# Antibody Fv variants against a DUF3144 protein

The target is a DUF3144 domain-containing protein from Alteromonadales, possibly one domain of it. The site is a helical stretch and the acidic C-terminal tail that follows.

Target sequence: MQSAIAKESEISIPQVNSSFMYTMACYAARYYAIKSEKEPVDLESFIKEHTEFFESSIRSSIDYYTTDDENT

Starting Fv: VH: QVQLVQSGAEVKKPGASVKVSCKASGYNVLVYHIHWVRQAPGQRLEWMGWIILLSGLTRYSQKFQDRVTITRDTSTTTAYMELSSLRSEDTAVYYCALKGYTGKTDGFFIWGQGTMVTVSS VL: DIVMTQSPDSLAVSLGERATINCKSSQSLLDSRNQKNALAWYQQKPGQPPNLLIYWASTRASGVPDRFSGSGSGTDFTLTISSLQAEDVAVYYCHQYVRTPHTFGGGTKVEIK

The predicted pose of the binder on its target:
């Protein structure tokens, strides 16, 4: 008797998006660790710089992809 | 703290091309939208297009799409606008400007000083 | 393209008096993403780039004097200078940024009477 559970794990767009954001945070944490081995790095300033850059990036990109454009 | 500095005035003959530079400095300039806007003498402002420095993504006004190319160099945080097949009606001051977005200051809140391009025979 | 129509083309106002500039768009400037009108006002003096006064129809930009105010919604917008100063002599432009191509009004020249 064969049990064939063709389980297709569909990764939803929200799940993929969360995974990318978490991976970005992990990469930033490793960057912090490497950088702090070489010189003193203020943790709160580092976090603030990265969160502000991401906010600017996402706002800029949303405007790009959602602004109406009769040329295209 | 954020600045846009443009290249100097240019005099061109009809049929030539011009390439104007716009060097951006300051916080987050790589992801802001840099717009190009021109103003012929005594005329209204006319939008030409925009670029995001980091990605190189662009949008163009349909009026200029066949003649304008907007590019960038991320290492120098500089945008370029090249207008080809120049005619006398392209005589104008060309501006670059930084656009904000929702949840922040918006509109064209930082402007370059302008670059006069004169097209004459 | 969204046509932006300013009125009047020129305006002479006595020092200390109110100046009113109108801008009408051929389509609604309401941005459905944030429910704000994507309209800006600029001041331009001879030989200078434009200077941002107002964005999102009614929000004053940093460093802009309180005598400047913007109002309106949809297709009808107003820039008001409550008490005209000598340094306010300039050309004023409205600008829609709800869709590309961005378009500007024809300008209103403000002079002292």
């Amino acid at each position: 008797m064969q049990s064939a559970i063709a389980k297709e794990s569909e990764i939803s767009i929200p799940q993929v998006n969360s995974s990318f954001m978490y991976t970005m945070a992990c990469y930033a944490a490793r960057y912090y660790a490497i950088k702090s081995e070489k010189e003193p790095v203020d943790l709160e300033s580092f976090i603030k710089e990265h969160t502000e850059f991401f906010e600017s990036s996402i706002r800029s990109s949303i405007d790009y992809y959602t602004t109406d454009d009769e040329n295209t | 703290q954020v600045q846009l500095v443009q290249s100097g005035a240019e005099v061109k003959k009809p049929g030539a091309s011009v390439k104007v530079s716009c060097k951006a400095s300051g916080y987050n300039v790589l992801v802001y939208h840099i717009h190009w806007v021109r103003q012929a003498p005594g005329q209204r402002l006319e939008w030409m297009g925009w670029i995001i420095l980091l990605s190189g993504l662009t949008r163009y006004s349909q009026k200029f799409q066949d003649r304008v190319t907007i590019t960038r160099d991320t290492s120098t945080t500089t945008a370029y606008m090249e207008l080809s097949s120049l005619r006398s009606e392209d005589t104008a001051v060309y501006y670059c400007a930084l656009k904000g977005y929702t949840g922040k200051t918006d509109g064209f809140f930082i402007w370059g000083q302008g670059t006069m391009v004169t097209v004459s025979s | 393209d969204i046509v932006m129509t300013q009125s009047p083309d020129s305006l002479a106002v006595s020092l200390g008096e109110r100046a009113t500039i109108n801008c009408k768009s051929s389509q609604s400037l309401l941005d459905s993403r944030n429910q704000k009108n994507a309209l800006a006002w600029y001041q331009q003096k001879p030989g200078q780039p434009p200077n941002l006064l107002i964005y999102w129809a009614s929000t004053r930009a940093s460093g802009v004097p309180d005598r400047f105010s913007g109002s309106g919604s949809g297709t009808d917008f107003t820039l008001t200078i409550s008490s005209l100063q000598a340094e306010d002599v300039a050309v004023y432009y409205c600008h829609q940024y709800v869709r590309t191509p961005h378009t500007f009004g024809g300008g209103t020249k403000v002079e002292i009477k």

All structures and binding outcomes here are computed, and none comes from an experiment. Numbering is sequential along each chain. Each variant is made from and compared with the template, the best design so far.

Initially, heavy-chain loops cover the target helix around Glu52 to Tyr64, while light-chain loops meet Asp63, Thr66 and the tail.

## Variant 1

Heavy-chain Y27N, R59M and K104E with light-chain T100H are predicted to be damaging. In the template, heavy-chain Tyr27 hydrogen-bonds to target Glu52, while heavy-chain Arg59 and Lys104 pair with target Asp69 and Glu55. Light-chain Thr100 holds the tail. The variant cannot be placed reliably, plausibly because it gives up positive charge against an acidic surface.

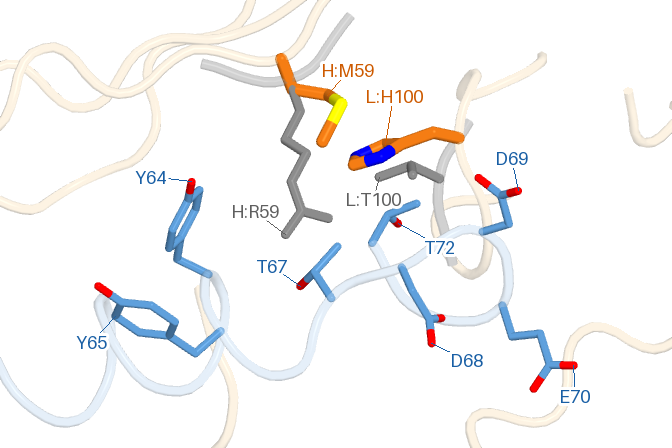
Light-chain T100H and heavy-chain R59M near target Tyr64, Asp68 and Asp69, with old side chains gray, new ones orange and target residues blue. In every panel, a dashed line is a polar contact in that particular model; a bond that most other predictions lack is treated as absent in the text.

## Variant 2

Predicted binding is weaker with heavy-chain L54N, R59L, Y101P and T102D. Heavy-chain Tyr101 originally lies against target Ser56, Arg59 and Ser60, and the backbone of neighboring Thr102 bonds to target Arg59. No dependable pose emerges. Proline may distort CDR-H3, and leucine cannot reproduce the polar contacts of heavy-chain Arg59.

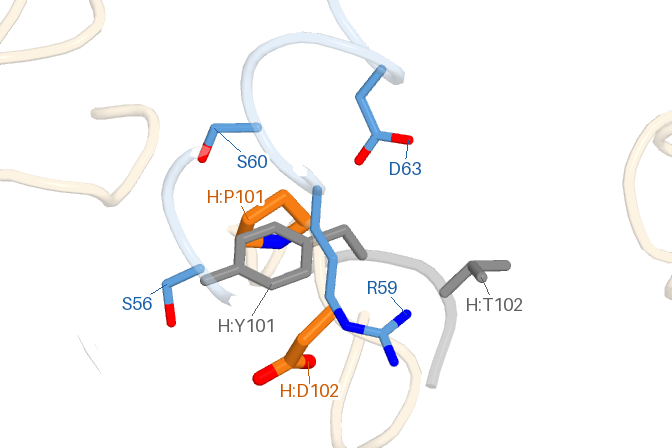
Heavy-chain Y101P and T102D beside target Ser56, Arg59, Ser60 and Asp63.

## Variant 3

The calculation disfavors heavy-chain L57A, Y101S and G103K with light-chain R33Y. These remove the leucine against target Tyr64, the tyrosine on the helix and the light-chain arginine paired with target Asp63, while enlarging a CDR-H3 glycine. With the pose uncertain, the responsible substitution is unknown.

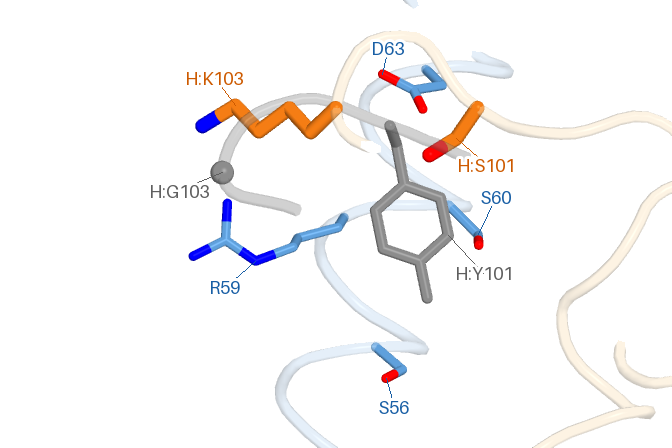
Heavy-chain Y101S and G103K near target Ser56, Arg59 and Ser60.

## Variant 4

Heavy-chain Y101S, T102L and K104D plus light-chain H102T weaken predicted binding. Light-chain His102 has no stable target contact to lose, whereas heavy-chain Lys104 forms a salt bridge with target Glu55. Aspartate there could repel its former partner, although the model offers no reliable complex to check.

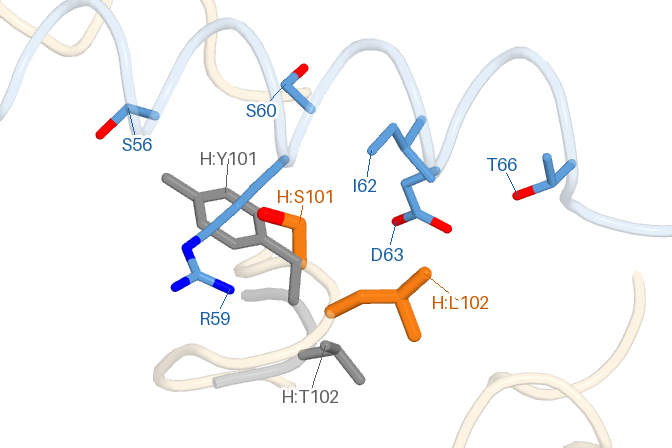
Heavy-chain Y101S and T102L near target Arg59, Ile62 and Asp63.

## Variant 5

Heavy-chain T58A, Y101A and T102L with light-chain S32R are predicted to be advantageous. Heavy-chain Ala101 gives up the tyrosine's hydrogen bond to target Ser56 but still touches target Arg59. Heavy-chain Leu102 keeps the backbone bond and adds packing against target Ile62 and Asp63. The other two positions make little or no contact.

A small residue beside a larger hydrophobic one may fit this helix face better. T102L also appears in variant 4, so its context seems to matter. All four substitutions enter the template.

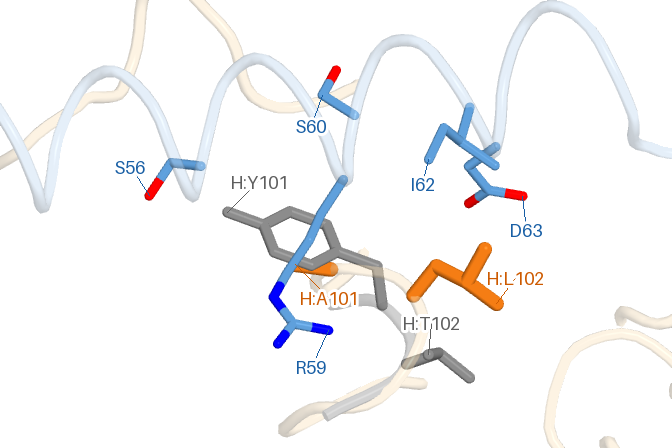
Heavy-chain Y101A and T102L against target Arg59, Ile62 and Asp63.

## Variant 6

Heavy-chain H33S alone is predicted to be tolerated. The CDR-H1 histidine hydrogen-bonds to target Ser60 and rests against Asp63 and Tyr64, while serine makes no lasting contact. The histidine's contacts thus appear dispensable, or are offset as heavy-chain Leu57 reaches target Tyr65. The template keeps histidine.

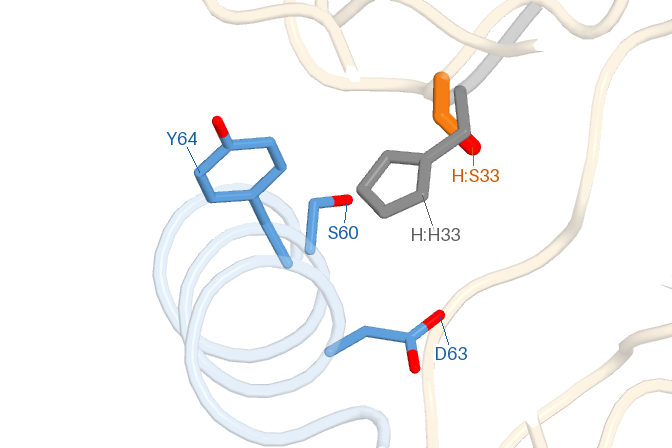
Heavy-chain H33S beside target Ser60, Asp63 and Tyr64.

## Variant 7

With heavy-chain W50L, predicted binding is stronger. Both side chains pack against target Tyr64 from CDR-H2, so the smaller leucine may let the helix settle differently. Heavy-chain Asn28 now reaches target Phe53, and light-chain Arg33 bonds to the Asp63 backbone, although heavy-chain His33 loses its bonds to target Ser60. This single substitution is carried forward.

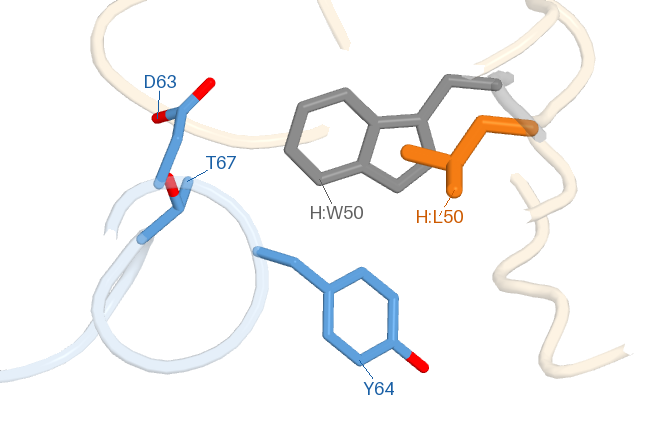
Heavy-chain W50L near target Asp63, Tyr64 and Thr67.

## Variant 8

Heavy-chain Y27N, L54F, L57E and R59I are strongly disfavored by the calculation. In the template, heavy-chain Leu57 and Arg59 both contact target Tyr64, and heavy-chain Tyr27 engages target Glu49 and Glu52. The variant has no trustworthy pose. Placing glutamate by the target's aromatic ring while removing hydrogen-bond donors is a possible cause.

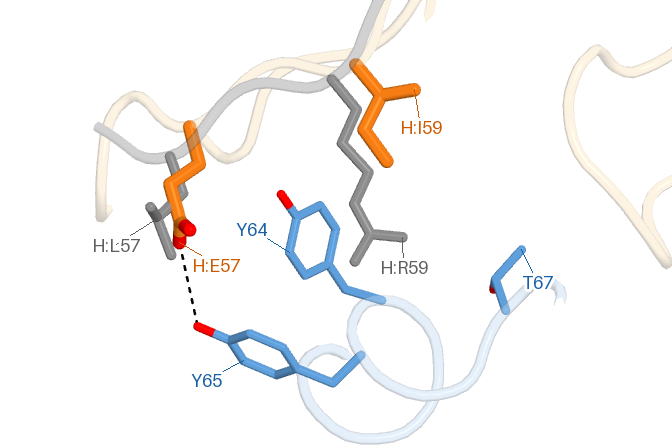
Heavy-chain R59I and L57E around target Tyr64, Tyr65 and Thr67.

## Variant 9

The calculation favors heavy-chain N28L, Y32N, H33Q and S55L. Leu28 extends its predecessor's packing from target Phe53 to Ser56. Where histidine only packed, heavy-chain Gln33 hydrogen-bonds to target Asp63 and the Ser60 backbone. Heavy-chain positions 32 and 55 stay peripheral.

A nonpolar side chain by the phenyl ring and a flexible amide by polar groups both make chemical sense, though neither is tested alone. This variant becomes the template.

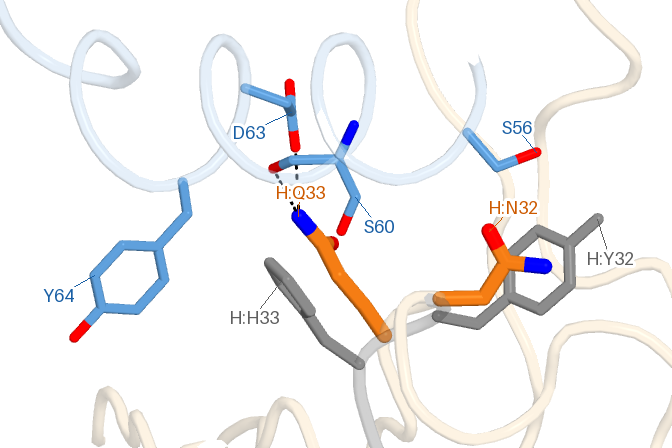
Heavy-chain H33Q and Y32N near target Ser56, Ser60 and Asp63.

## Variant 10

Combining heavy-chain L28Y and L57S with light-chain R33F and T100I gives weaker predicted binding. Heavy-chain Tyr28 gains a hydrogen bond to target Glu52, but neighboring Tyr27 loses its own. Heavy-chain Ser57 trades packing on target Tyr64 for hydrogen bonds. Light-chain Phe33 merely rests on target Thr66, forfeiting the Asp63 salt bridge and the bonds to Thr66 and Thr67. Light-chain Ile100 binds the tail's backbone but lacks threonine's hydroxyl for target Asp68. The polar losses may outweigh the gains.

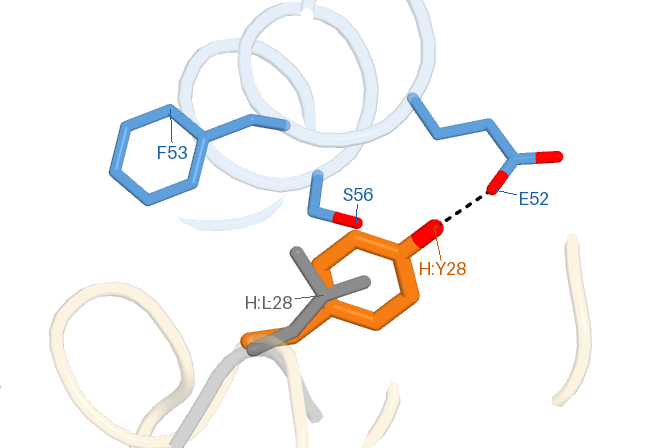
Heavy-chain L28Y beside target Glu52, Phe53 and Ser56.

## Variant 11

Heavy-chain Y27V, L50I and A101I with light-chain D31Y are predicted to be severely damaging. The heavy-chain residues replaced contact target Glu52, Tyr64 and Asp63, respectively, while light-chain Asp31 only grazes Thr72. No convincing complex results. Valine cannot supply the tyrosine's hydrogen bond, and β-branched isoleucines may fit poorly against the helix.

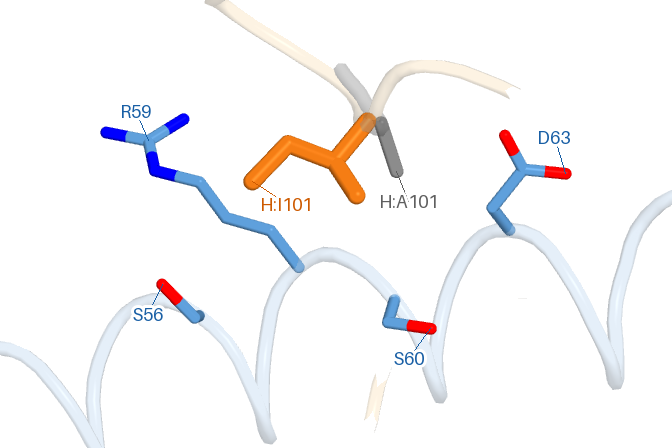
Heavy-chain A101I near target Arg59, Ser60 and Asp63.

## Variant 12

Predicted binding weakens with heavy-chain Y27Q, L28N, A58P and R59P. In CDR-H1, Gln27 loses target Glu52, and Asn28 retains only Phe53. In CDR-H2, the prolines stay near target Tyr64, but the hydrogen bonds to Tyr64 and Thr67 and the salt bridge to Asp68 disappear. Proximity apparently does not replace these polar links.

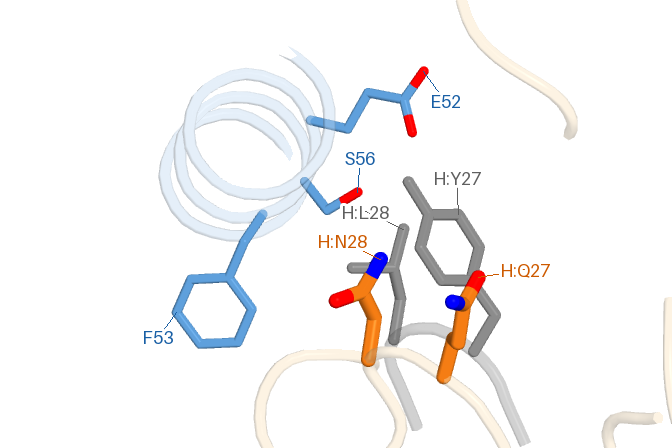
Heavy-chain L28N and Y27Q near target Glu52, Phe53 and Ser56.

## Variant 13

Heavy-chain L57A and K99R with light-chain V98F leave predicted binding essentially unchanged. Heavy-chain Arg99 forms a salt bridge with target Asp63, which lysine scarcely reaches in the template, and light-chain Phe98 improves on valine's glancing contact with Thr72. However, heavy-chain Ala57 nearly loses target Tyr64, as the backbone bond from neighboring Ala58 also goes. Gains and losses may cancel, and the template stays.

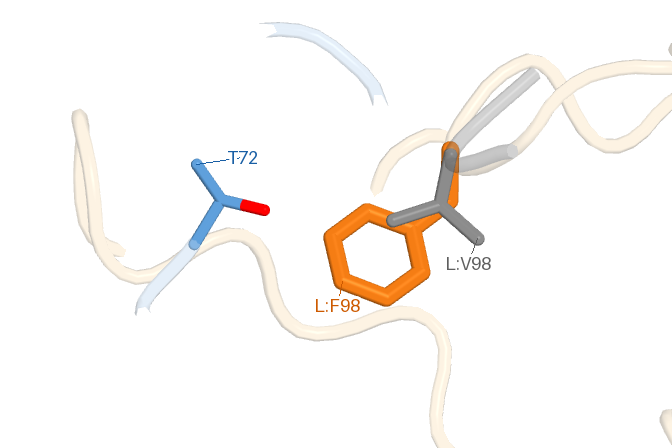
Light-chain V98F beside target Thr72.

## Variant 14

Heavy-chain K99R and G100I with light-chain V98F are favored by the calculation. Arginine again pairs with target Asp63, and phenylalanine packs on Thr72 while its backbone bonds to Thr67. Heavy-chain Leu102 shifts from target Ile62 toward Glu52. Heavy-chain Ile100, like the glycine before it, has no persistent target contact.

The advantage over variant 13 could come from keeping heavy-chain Leu57, from Ile100 shaping CDR-H3, or both. All three substitutions join the template.

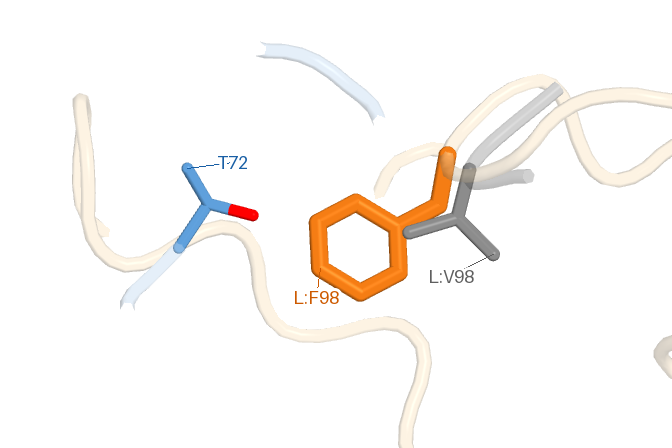
Light-chain V98F next to target Thr72.

## Variant 15

Predicted binding is much weaker with heavy-chain L50K, L57M and L102N. Lys50 gains a salt bridge to target Asp63 but abandons Tyr64, which heavy-chain Ile52 and Ala58 also release, although Met57 still packs there. Heavy-chain Asn102 loses leucine's packing on target Glu52 and Glu55. An extra charge pair appears to be a poor exchange for these contacts.

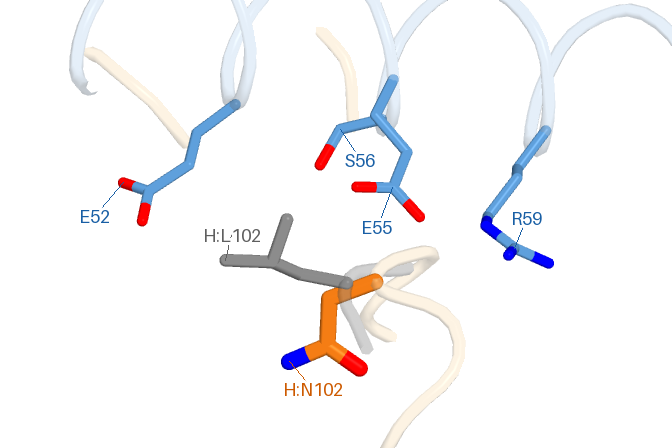
Heavy-chain L102N near target Glu52, Glu55, Ser56 and Arg59.

## Final design and interface preferences

Variant 14 is the best design overall, with a confidently modelled interface and far stronger predicted binding than the starting Fv. It combines the substitutions of variants 5, 7, 9 and 14.

Final Fv: VH: QVQLVQSGAEVKKPGASVKVSCKASGYLVLVNQIHWVRQAPGQRLEWMGLIILLLGLARYSQKFQDRVTITRDTSTTTAYMELSSLRSEDTAVYYCALRIALGKTDGFFIWGQGTMVTVSS VL: DIVMTQSPDSLAVSLGERATINCKSSQSLLDRRNQKNALAWYQQKPGQPPNLLIYWASTRASGVPDRFSGSGSGTDFTLTISSLQAEDVAVYYCHQYFRTPHTFGGGTKVEIK

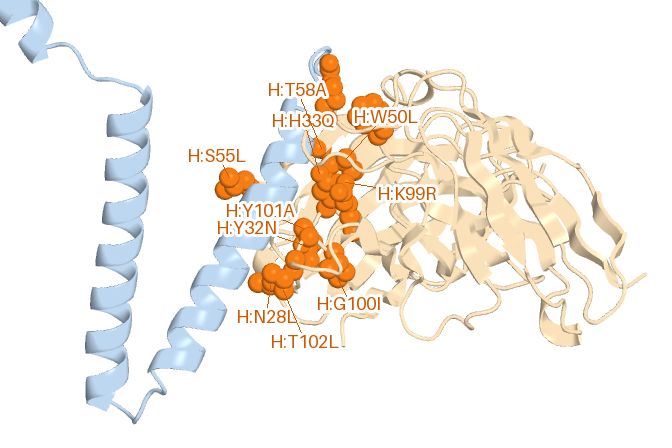
The final complex, with the target pale blue, the binder pale orange and side chains that differ from the start as orange spheres.

The predictions favor aliphatic packing around target Tyr64, supplied by heavy-chain Leu50, Ile52 and Leu57, with polar links from heavy-chain Ala58 and Arg59. Target Asp63 is met by positive charges and a hydrogen-bond donor: heavy-chain Arg99, light-chain Arg33 and heavy-chain Gln33, though position 33 of the heavy chain tolerates serine in an earlier template.

Along the helix, the favored heavy-chain pattern is Tyr27 bonding to target Glu52, hydrophobic Leu28 and Val31 on Phe53, and small Ala101 beside Leu102. On the tail, light-chain Phe98 packs on Thr72, while light-chain Arg99 and Thr100 provide hydrogen bonds.

The calculations disfavor variants that replace heavy-chain Tyr27 or Arg59 or light-chain Arg33, add acidic residues at the interface, or put charge into the cluster around target Tyr64. These cautions come from combined substitutions, and W50L is the only gain isolated by a single change.